Side-chain replacements in a nanobody against a Planktothrix DUF4327 protein

The target is a DUF4327 domain-containing protein from Planktothrix, and the sequence used here may be just one domain of it. The site combines helical surface with neighbouring loops, and the binder is a 123-residue nanobody (VHH).

Target sequence: MSQKVIHPMDKLQRQVDSLVKSDIIKPSDSLWKIALLYGDEWKYWKQELLEFGFSMQDPLSELLAVEAWDEDED

Starting nanobody: QVQLQESGGGLVQAGGSLRVSCAASGRTSNIRGIAWFRQAPGKEREFLAAMTRGGTTDYGDSVRGRFTISRDYAKNSVDLQLDGLRPEDTAVYYCAALVVDYTGGGVRLDDYWGQGTQVTVSS

Backbone model:
Amino acid sequence: MSQKVIHPMDKLQRQVDSLVKSDIIKPSDSLWKIALLYGDEWKYWKQELLEFGFSMQDPLSELLAVEAWDEDED
Amino acid sequence: QVQLQESGGGLVQAGGSLRVSCAASGRTSNIRGIAWFRQAPGKEREFLAAMTRGGTTDYGDSVRGRFTISRDYAKNSVDLQLDGLRPEDTAVYYCAALVVDYTGGGVRLDDYWGQGTQVTVSS
């Protein structure tokens, strides 16, 4: 039995989903709020998000809608 | 309750510089960070830079190397130094604060925005 390695962005997506479900943030909030919340760790997350095509103004609902984070697909 | 006031906008020739400032008042102890944005007519609001309470900075790709975010302790403000200005930098520049609100028995993140300061860059 093999298991697919969970993409690091899956972790961010789950954390944001939890914050939304707890009413700490809203799905209409923008990614820059997550940047300020995560502080020093944000630089790593931001690079991944930018490579996937996100911008800091994009709503969290777009982040939560991503179904696959495969980086090497042509 | 946080109030933000931008200042330092104006008219400048291409290649010039301006410094815009974001002064916060009210319950500022709950501010997690300050971010700068701009919005030109007919365009989406664009992220420029952010600084956390601890001093960590981040920049938008379009302005990396030209704009510098810093804290001015004498003015108690978060400033954005705008260098190498181009006509396409013409916009209203806004600051925003991310604030942690504990009043509901849980944690909520609220955002507060200033009214903006106009920056106009002539050719």

Numbering runs sequentially along each chain and follows no antibody scheme. On the target, the helical part of the site includes Trp32, Lys33, Leu36, Leu37, Asp40, Trp42 and Lys46, while loops supply Ile24, Asp29, Gly39, Met56 and Gln57, among others. All structures and binding effects here are predicted by computer, not measured in a lab. Each design is compared with its parent, the best sequence so far, and replacements always refer to the nanobody.

The first design, T56R+L98F+D111Y, scores below the starting nanobody. In the parent, CDR2 Thr56 hydrogen bonds to target Asp40 and rests on target Gly39. In CDR3, Leu98 packs against the target's Lys33 and Leu36, while Asp111 forms a salt bridge with that same lysine. All three side chains grow, and the variant cannot be placed reliably on the target, so its contacts are unknown and no single replacement can be blamed.

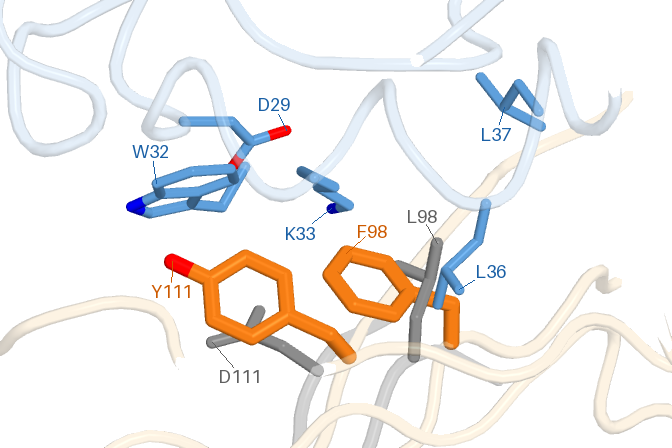
D111Y and L98F near target Asp29, Trp32, Lys33, Leu36 and Leu37, with old side chains in gray, new ones in orange and target residues in blue. Dashes in these pictures mark polar contacts in a single prediction; the text goes by what most predictions agree on, which may be fewer bonds.

For Y59H+L98N+D111E, the predicted effect is negative. The parent's CDR2 Tyr59 hydrogen bonds to target Lys46 through its backbone, which histidine could also do. Asn98 puts a polar group where leucine meets target Leu36, and Glu111 keeps its charge but carries it farther out. Either could be unwelcome, but the binding mode is too uncertain to say.

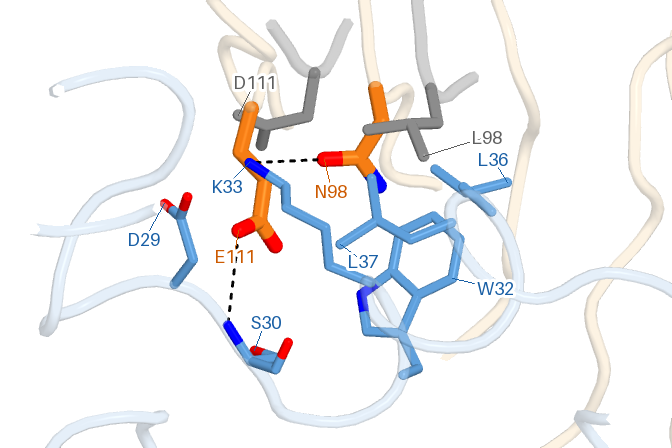
L98N and D111E beside the target's Asp29, Trp32, Lys33, Leu36 and Leu37.

D111N on its own is predicted to destabilize the complex. Asparagine is nearly the shape of aspartate but neutral, so it gives up the salt bridge to target Lys33 while relieving any repulsion from nearby target Asp29. No dependable pose emerges, which suggests the salt bridge is worth more than the repulsion costs.

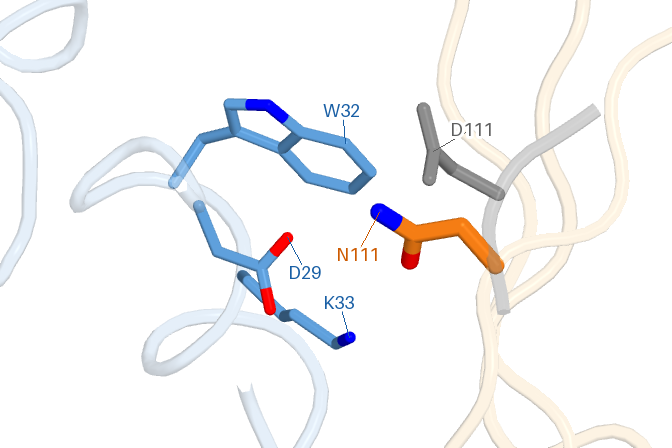
D111N with target Asp29, Trp32 and Lys33.

D58P+Y59T+A96R also scores below the parent. CDR2 Asp58 normally hydrogen bonds to target Trp42 and pairs with target Lys46, and CDR3 Ala96 lies against target Trp32. Proline removes the polar side chain and constrains the backbone, while arginine brings bulk and charge to a small contact. Both are possible causes, but the model offers no trustworthy arrangement to check.

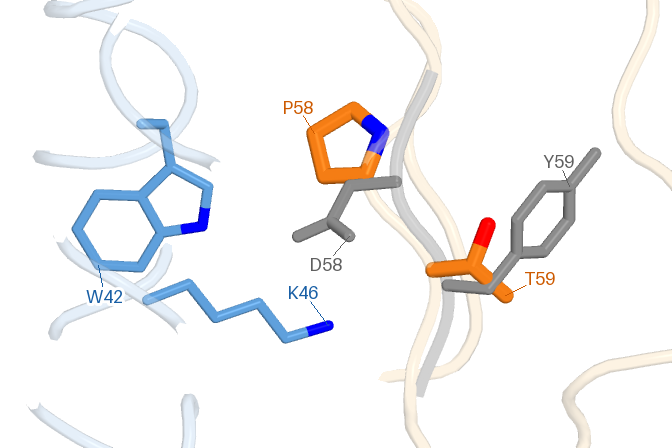
D58P and Y59T near target Trp42 and Lys46, with the variant laid onto the parent's pose.

With D111W, the predicted effect is negative. The parent's Asp111 touches target Trp32 as well as Lys33, and a large ring could in principle pack against both. Instead the pose becomes uncertain, so extra surface apparently does not make up for the missing carboxylate.

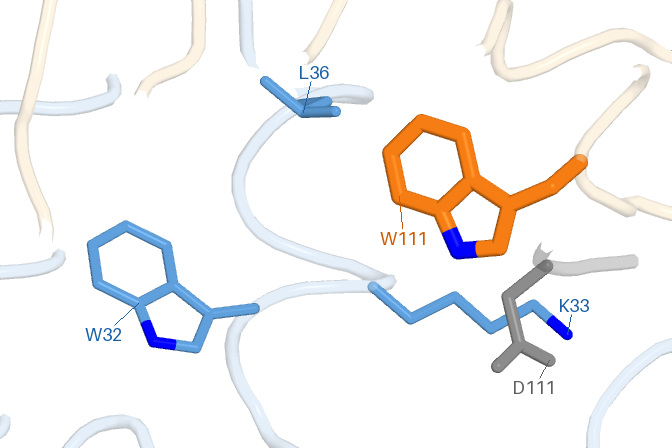
D111W alongside target Trp32, Lys33 and Leu36.

R32I, in CDR1, scores about level with the parent. The nanobody's Arg32 hydrogen bonds to the backbone of target Leu37, whereas isoleucine packs against that leucine. Trading a polar contact for a nonpolar one seems to come out even here, and the parent is kept.

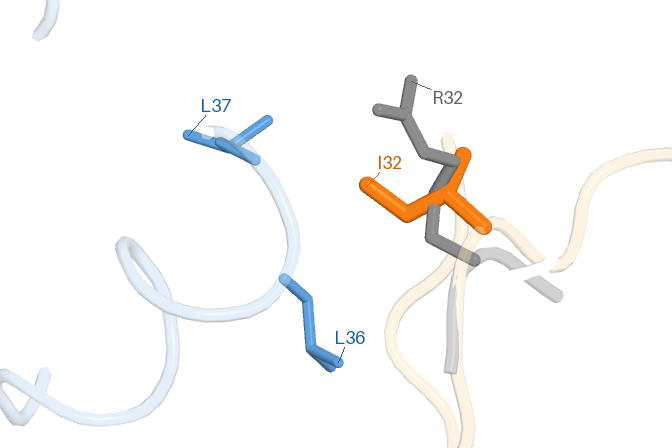
R32I next to target Leu36 and Leu37.

Y59G makes no appreciable predicted difference. The backbone hydrogen bond from nanobody Tyr59 to target Lys46 gives way to a glancing contact from glycine. Neither that bond nor the tyrosine ring appears essential, and the starting sequence remains the parent.

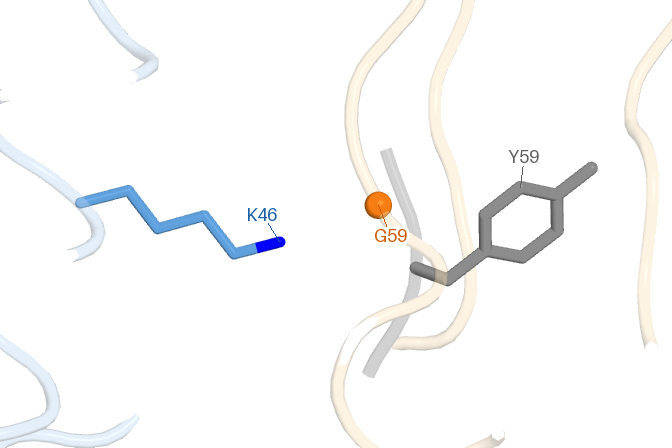
Y59G and target Lys46.

D58Q is predicted to stabilize the complex greatly. The nanobody's Asp58 has a salt bridge to target Lys46 and a hydrogen bond to target Trp42. Gln58 instead hydrogen bonds to the lysine and packs against the target's Trp42 and Met56. Elsewhere, framework Phe47 gains contact with target Gln57, while nanobody Tyr59 loses its bond to Lys46 and nanobody Trp113 leaves target Trp32. A longer, neutral side chain probably suits this partly hydrophobic spot better than a short, charged one, even at the price of a salt bridge. This design becomes the parent.

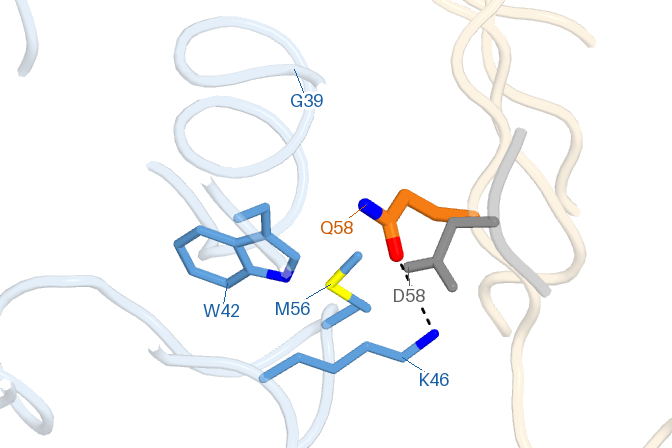
D58Q among target Gly39, Trp42, Lys46 and Met56.

R32Y+M51L+D111Y scores far below the new parent. There, nanobody Arg32 both hydrogen bonds to and packs against target Leu37, and CDR2 Met51 only grazes target Leu36. The variant has no reliable pose. Losing the salt bridge from Asp111 to target Lys33 is a likely contributor, though the other replacements may add to the cost.

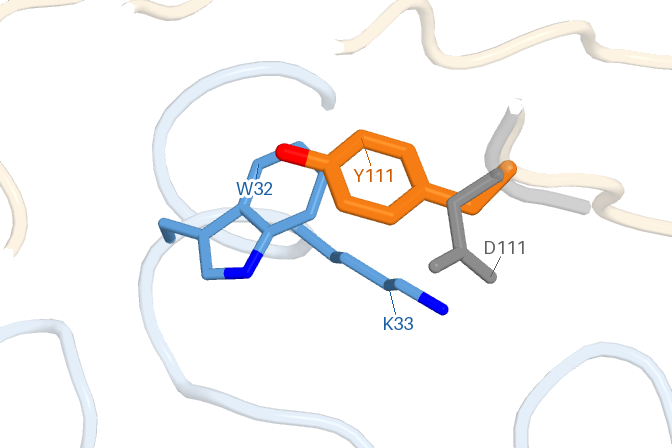
D111Y near target Trp32 and Lys33, with the variant superimposed on the parent's pose.

R32I, now on the Gln58 background, has a positive predicted effect. As before, nanobody Ile32 packs against target Leu37 without arginine's backbone hydrogen bond. A branched hydrocarbon is a natural partner for leucine, but the contacts do not explain why it helps only now. A neutral replacement can evidently be worth revisiting once the parent changes. The parent now carries R32I+D58Q.

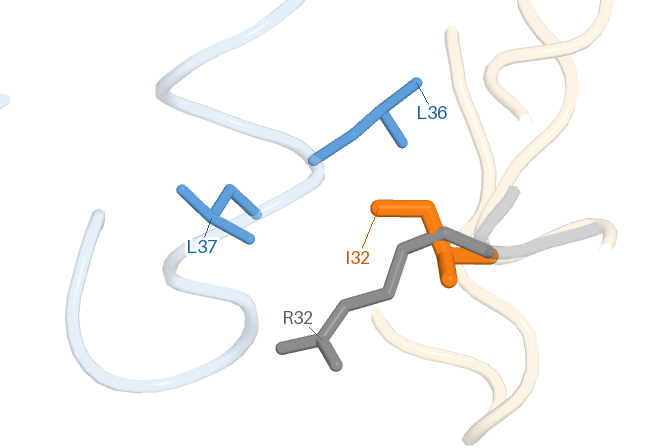
R32I on the Gln58 background, with target Leu36 and Leu37.

T56S leaves predicted stability essentially unchanged. The nanobody's serine keeps the hydrogen bond to target Asp40 and the contact with target Gly39, losing only some packing against the aspartate. Threonine's methyl group seems dispensable, and the replacement is not adopted at this point.

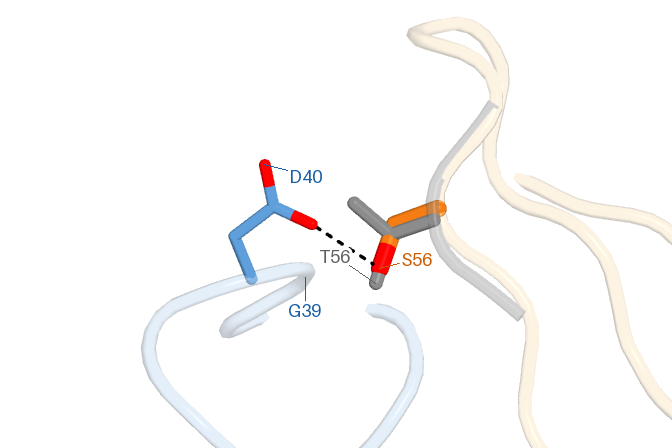
T56S beside target Gly39 and Asp40.

A50Q+T52S+T56S, all in CDR2, is predicted to stabilize the complex. Where nanobody Ala50 touches just target Leu36, Gln50 also packs against target Trp32 and hydrogen bonds to its backbone. The smaller Ser52 keeps only light contact with the target's Leu36 and Gly39. Ser56 rests on target Gly39 and Asp40 without the earlier hydrogen bond, and CDR3 Leu109 loses touch with target Ile25. Gln50 is the most plausible source of the gain, but it is not tested alone, and the serines may help make room. All three are carried forward.

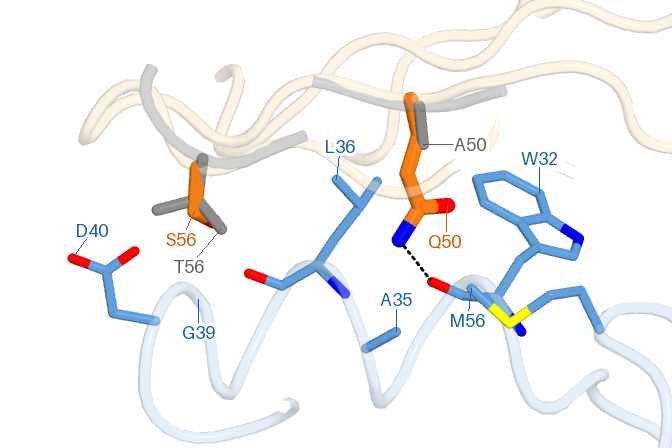
A50Q and T56S with target Trp32, Ala35, Leu36, Gly39, Asp40 and Met56.

S29F+D101L+G106Y scores about the same as this parent. None of these CDR1 and CDR3 positions makes a lasting contact with the target, before or after. The added hydrophobic groups appear to have nothing to pack against, and the parent stays.

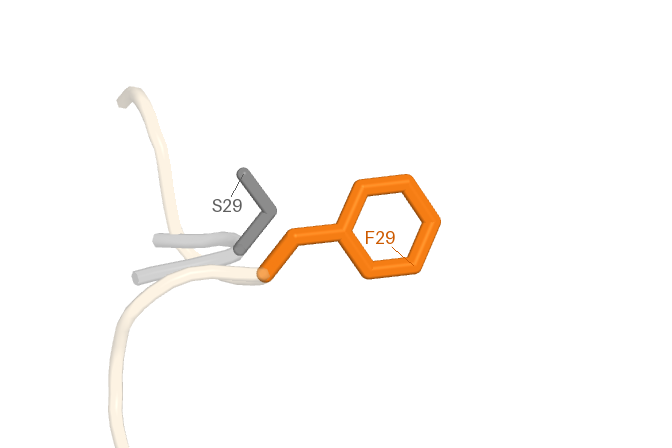
S29F, with no target residue close enough to be drawn.

For Q50D+V107W+D111Y, the predicted effect is strongly negative. Asp50 is shorter than the glutamine that reaches target Trp32, and brings a charge to a largely nonpolar patch. Trp107 is much bulkier than the CDR3 valine that skims the target's Asp23 and Ile24, and Tyr111 cannot form the salt bridge to target Lys33. With no credible pose, these possible causes cannot be separated.

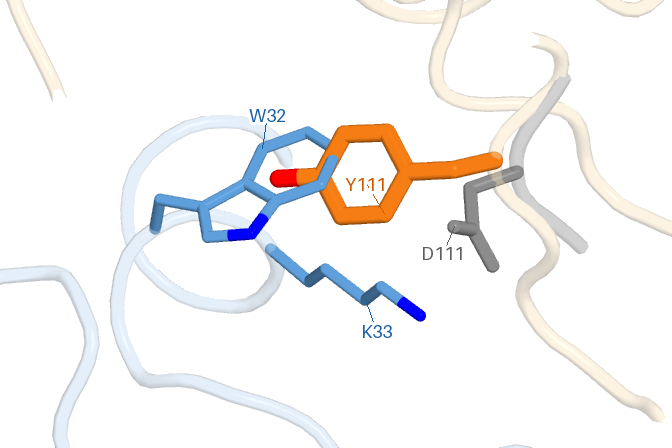
D111Y by target Trp32 and Lys33, with the variant overlaid on the parent's pose.

S56R is predicted to destabilize the complex substantially. The nanobody's Arg56 does form a salt bridge with target Asp40, and its Leu98 and Leu109 gain packing on target Trp32 and Ile25, respectively. However, the contact with target Gly39 disappears, and framework Arg45 and Phe47 lose their backbone hydrogen bonds to target Gln57. The long side chain may shift how the whole nanobody sits, so that an attractive local pairing costs more elsewhere.

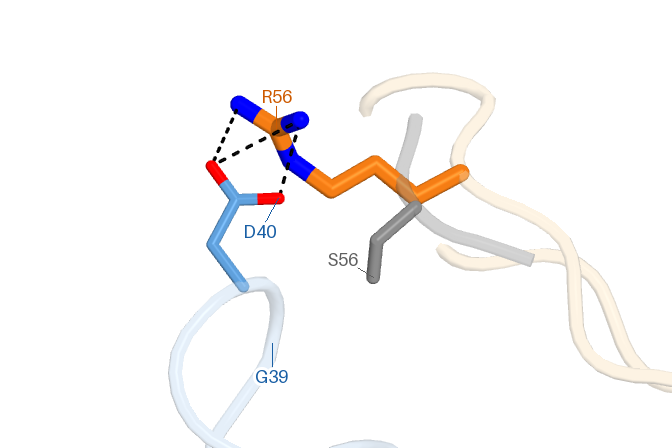
S56R with target Gly39 and Asp40.

Q50A+Q58T+G106T scores below the parent. Nanobody Ala50 still touches target Leu36 but loses both the packing and the hydrogen bond with target Trp32. Thr58 stays against the target's Trp42 and Lys46, yet neither reaches target Met56 nor hydrogen bonds to the lysine. Position 106 remains out of contact. The result fits the idea that the glutamines' reach matters, without showing which matters more.

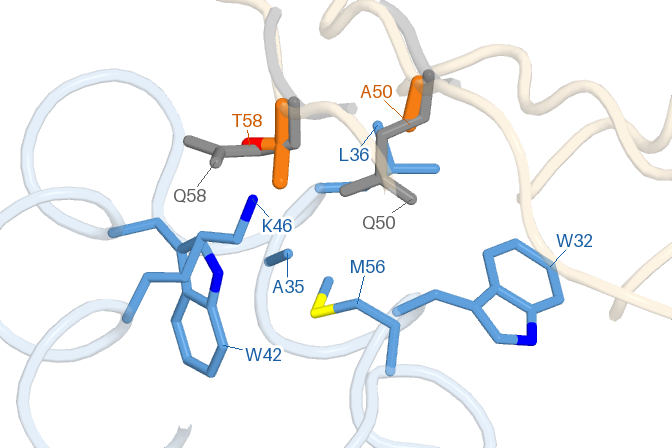
Q58T and Q50A near target Trp32, Ala35, Leu36, Trp42, Lys46 and Met56.

L98Y alone has a large negative predicted effect. The parent's Leu98 lies against the target's Lys33 and Leu36, and with tyrosine the model no longer settles on a pose. A compact aliphatic side chain probably fits here better than a ring or a polar group, consistent with the earlier designs containing Phe98 and Asn98.

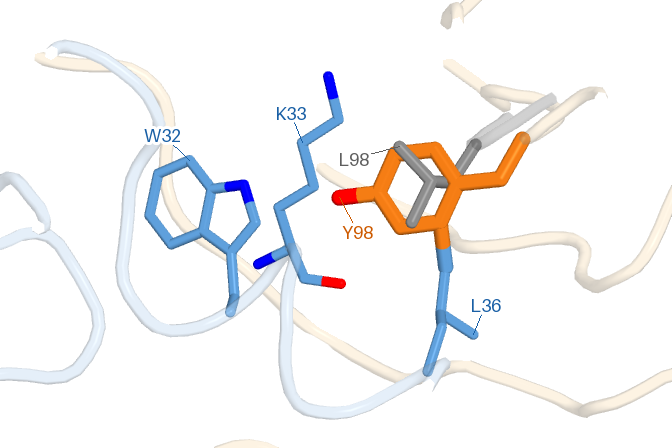
L98Y against target Trp32, Lys33 and Leu36.

A35Y+S52W+D111Y falls far below the parent in score. CDR1 Ala35 sits against target Trp32 and CDR2 Ser52 lies close to target Leu36 and Gly39, so large rings could crowd both places. The salt bridge to target Lys33 is also removed. Crowding remains a guess, since the variant cannot be positioned with confidence.

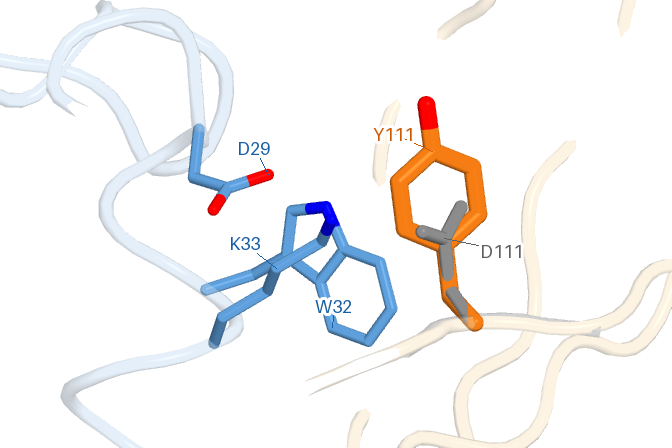
D111Y near target Asp29, Trp32 and Lys33, with the variant laid onto the parent's pose.

N30D, in CDR1, is predicted to be roughly neutral. Neither asparagine nor aspartate holds a contact with the target. Nanobody Leu109 regains its packing on target Ile25, but without a clear benefit, so the parent is retained.

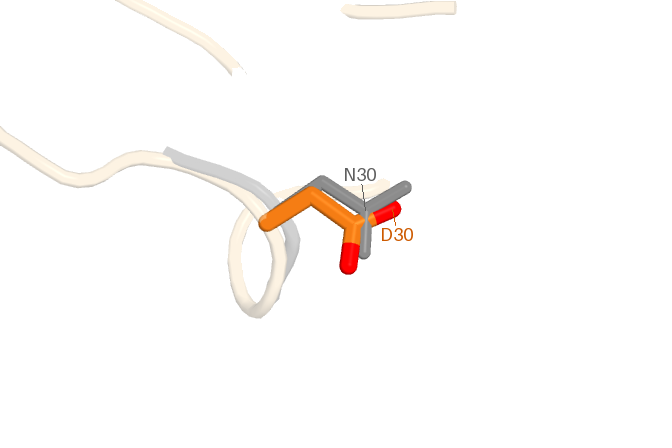
N30D, with no target residue near enough to appear.

The best design overall is R32I+A50Q+T52S+T56S+D58Q. It scores far above the starting nanobody, and its interface is predicted with confidence.

Final nanobody: QVQLQESGGGLVQAGGSLRVSCAASGRTSNIIGIAWFRQAPGKEREFLAQMSRGGSTQYGDSVRGRFTISRDYAKNSVDLQLDGLRPEDTAVYYCAALVVDYTGGGVRLDDYWGQGTQVTVSS

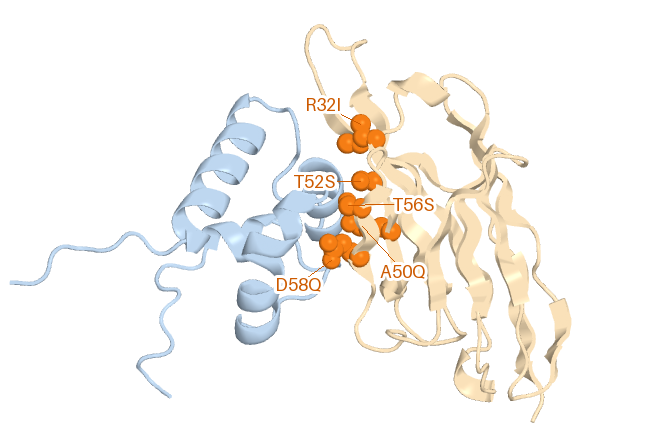
The whole final complex, with the target in pale blue, the nanobody in pale orange and side chains that differ from the start as orange spheres.

The predictions favor a binder that surrounds the target's Trp32, Leu36 and Leu37 with closely fitting side chains. Nanobody Ala35, Phe37, Phe47 and Gln50 cover the tryptophan, Gln50 and Leu98 meet Leu36, and Ile32 and Leu109 meet Leu37. Backbone hydrogen bonds from nanobody Arg45 and Phe47 to target Gln57, and from Leu109 to target Ile24, hold the edges.

The two contacted target lysines call for different partners. Lys33 is best served by nanobody Asp111, and every design that replaces this aspartate scores lower. Lys46, beside the target's Trp42 and Met56, favors a neutral glutamine at nanobody position 58 that can both pack and hydrogen bond. Position 56, facing target Gly39 and Asp40, does best with a small serine or threonine. The predictions argue against arginine there, against tyrosine at position 98 and against giving up the charge at position 111, and they show no gain from hydrophobic side chains on loop positions that never reach the target.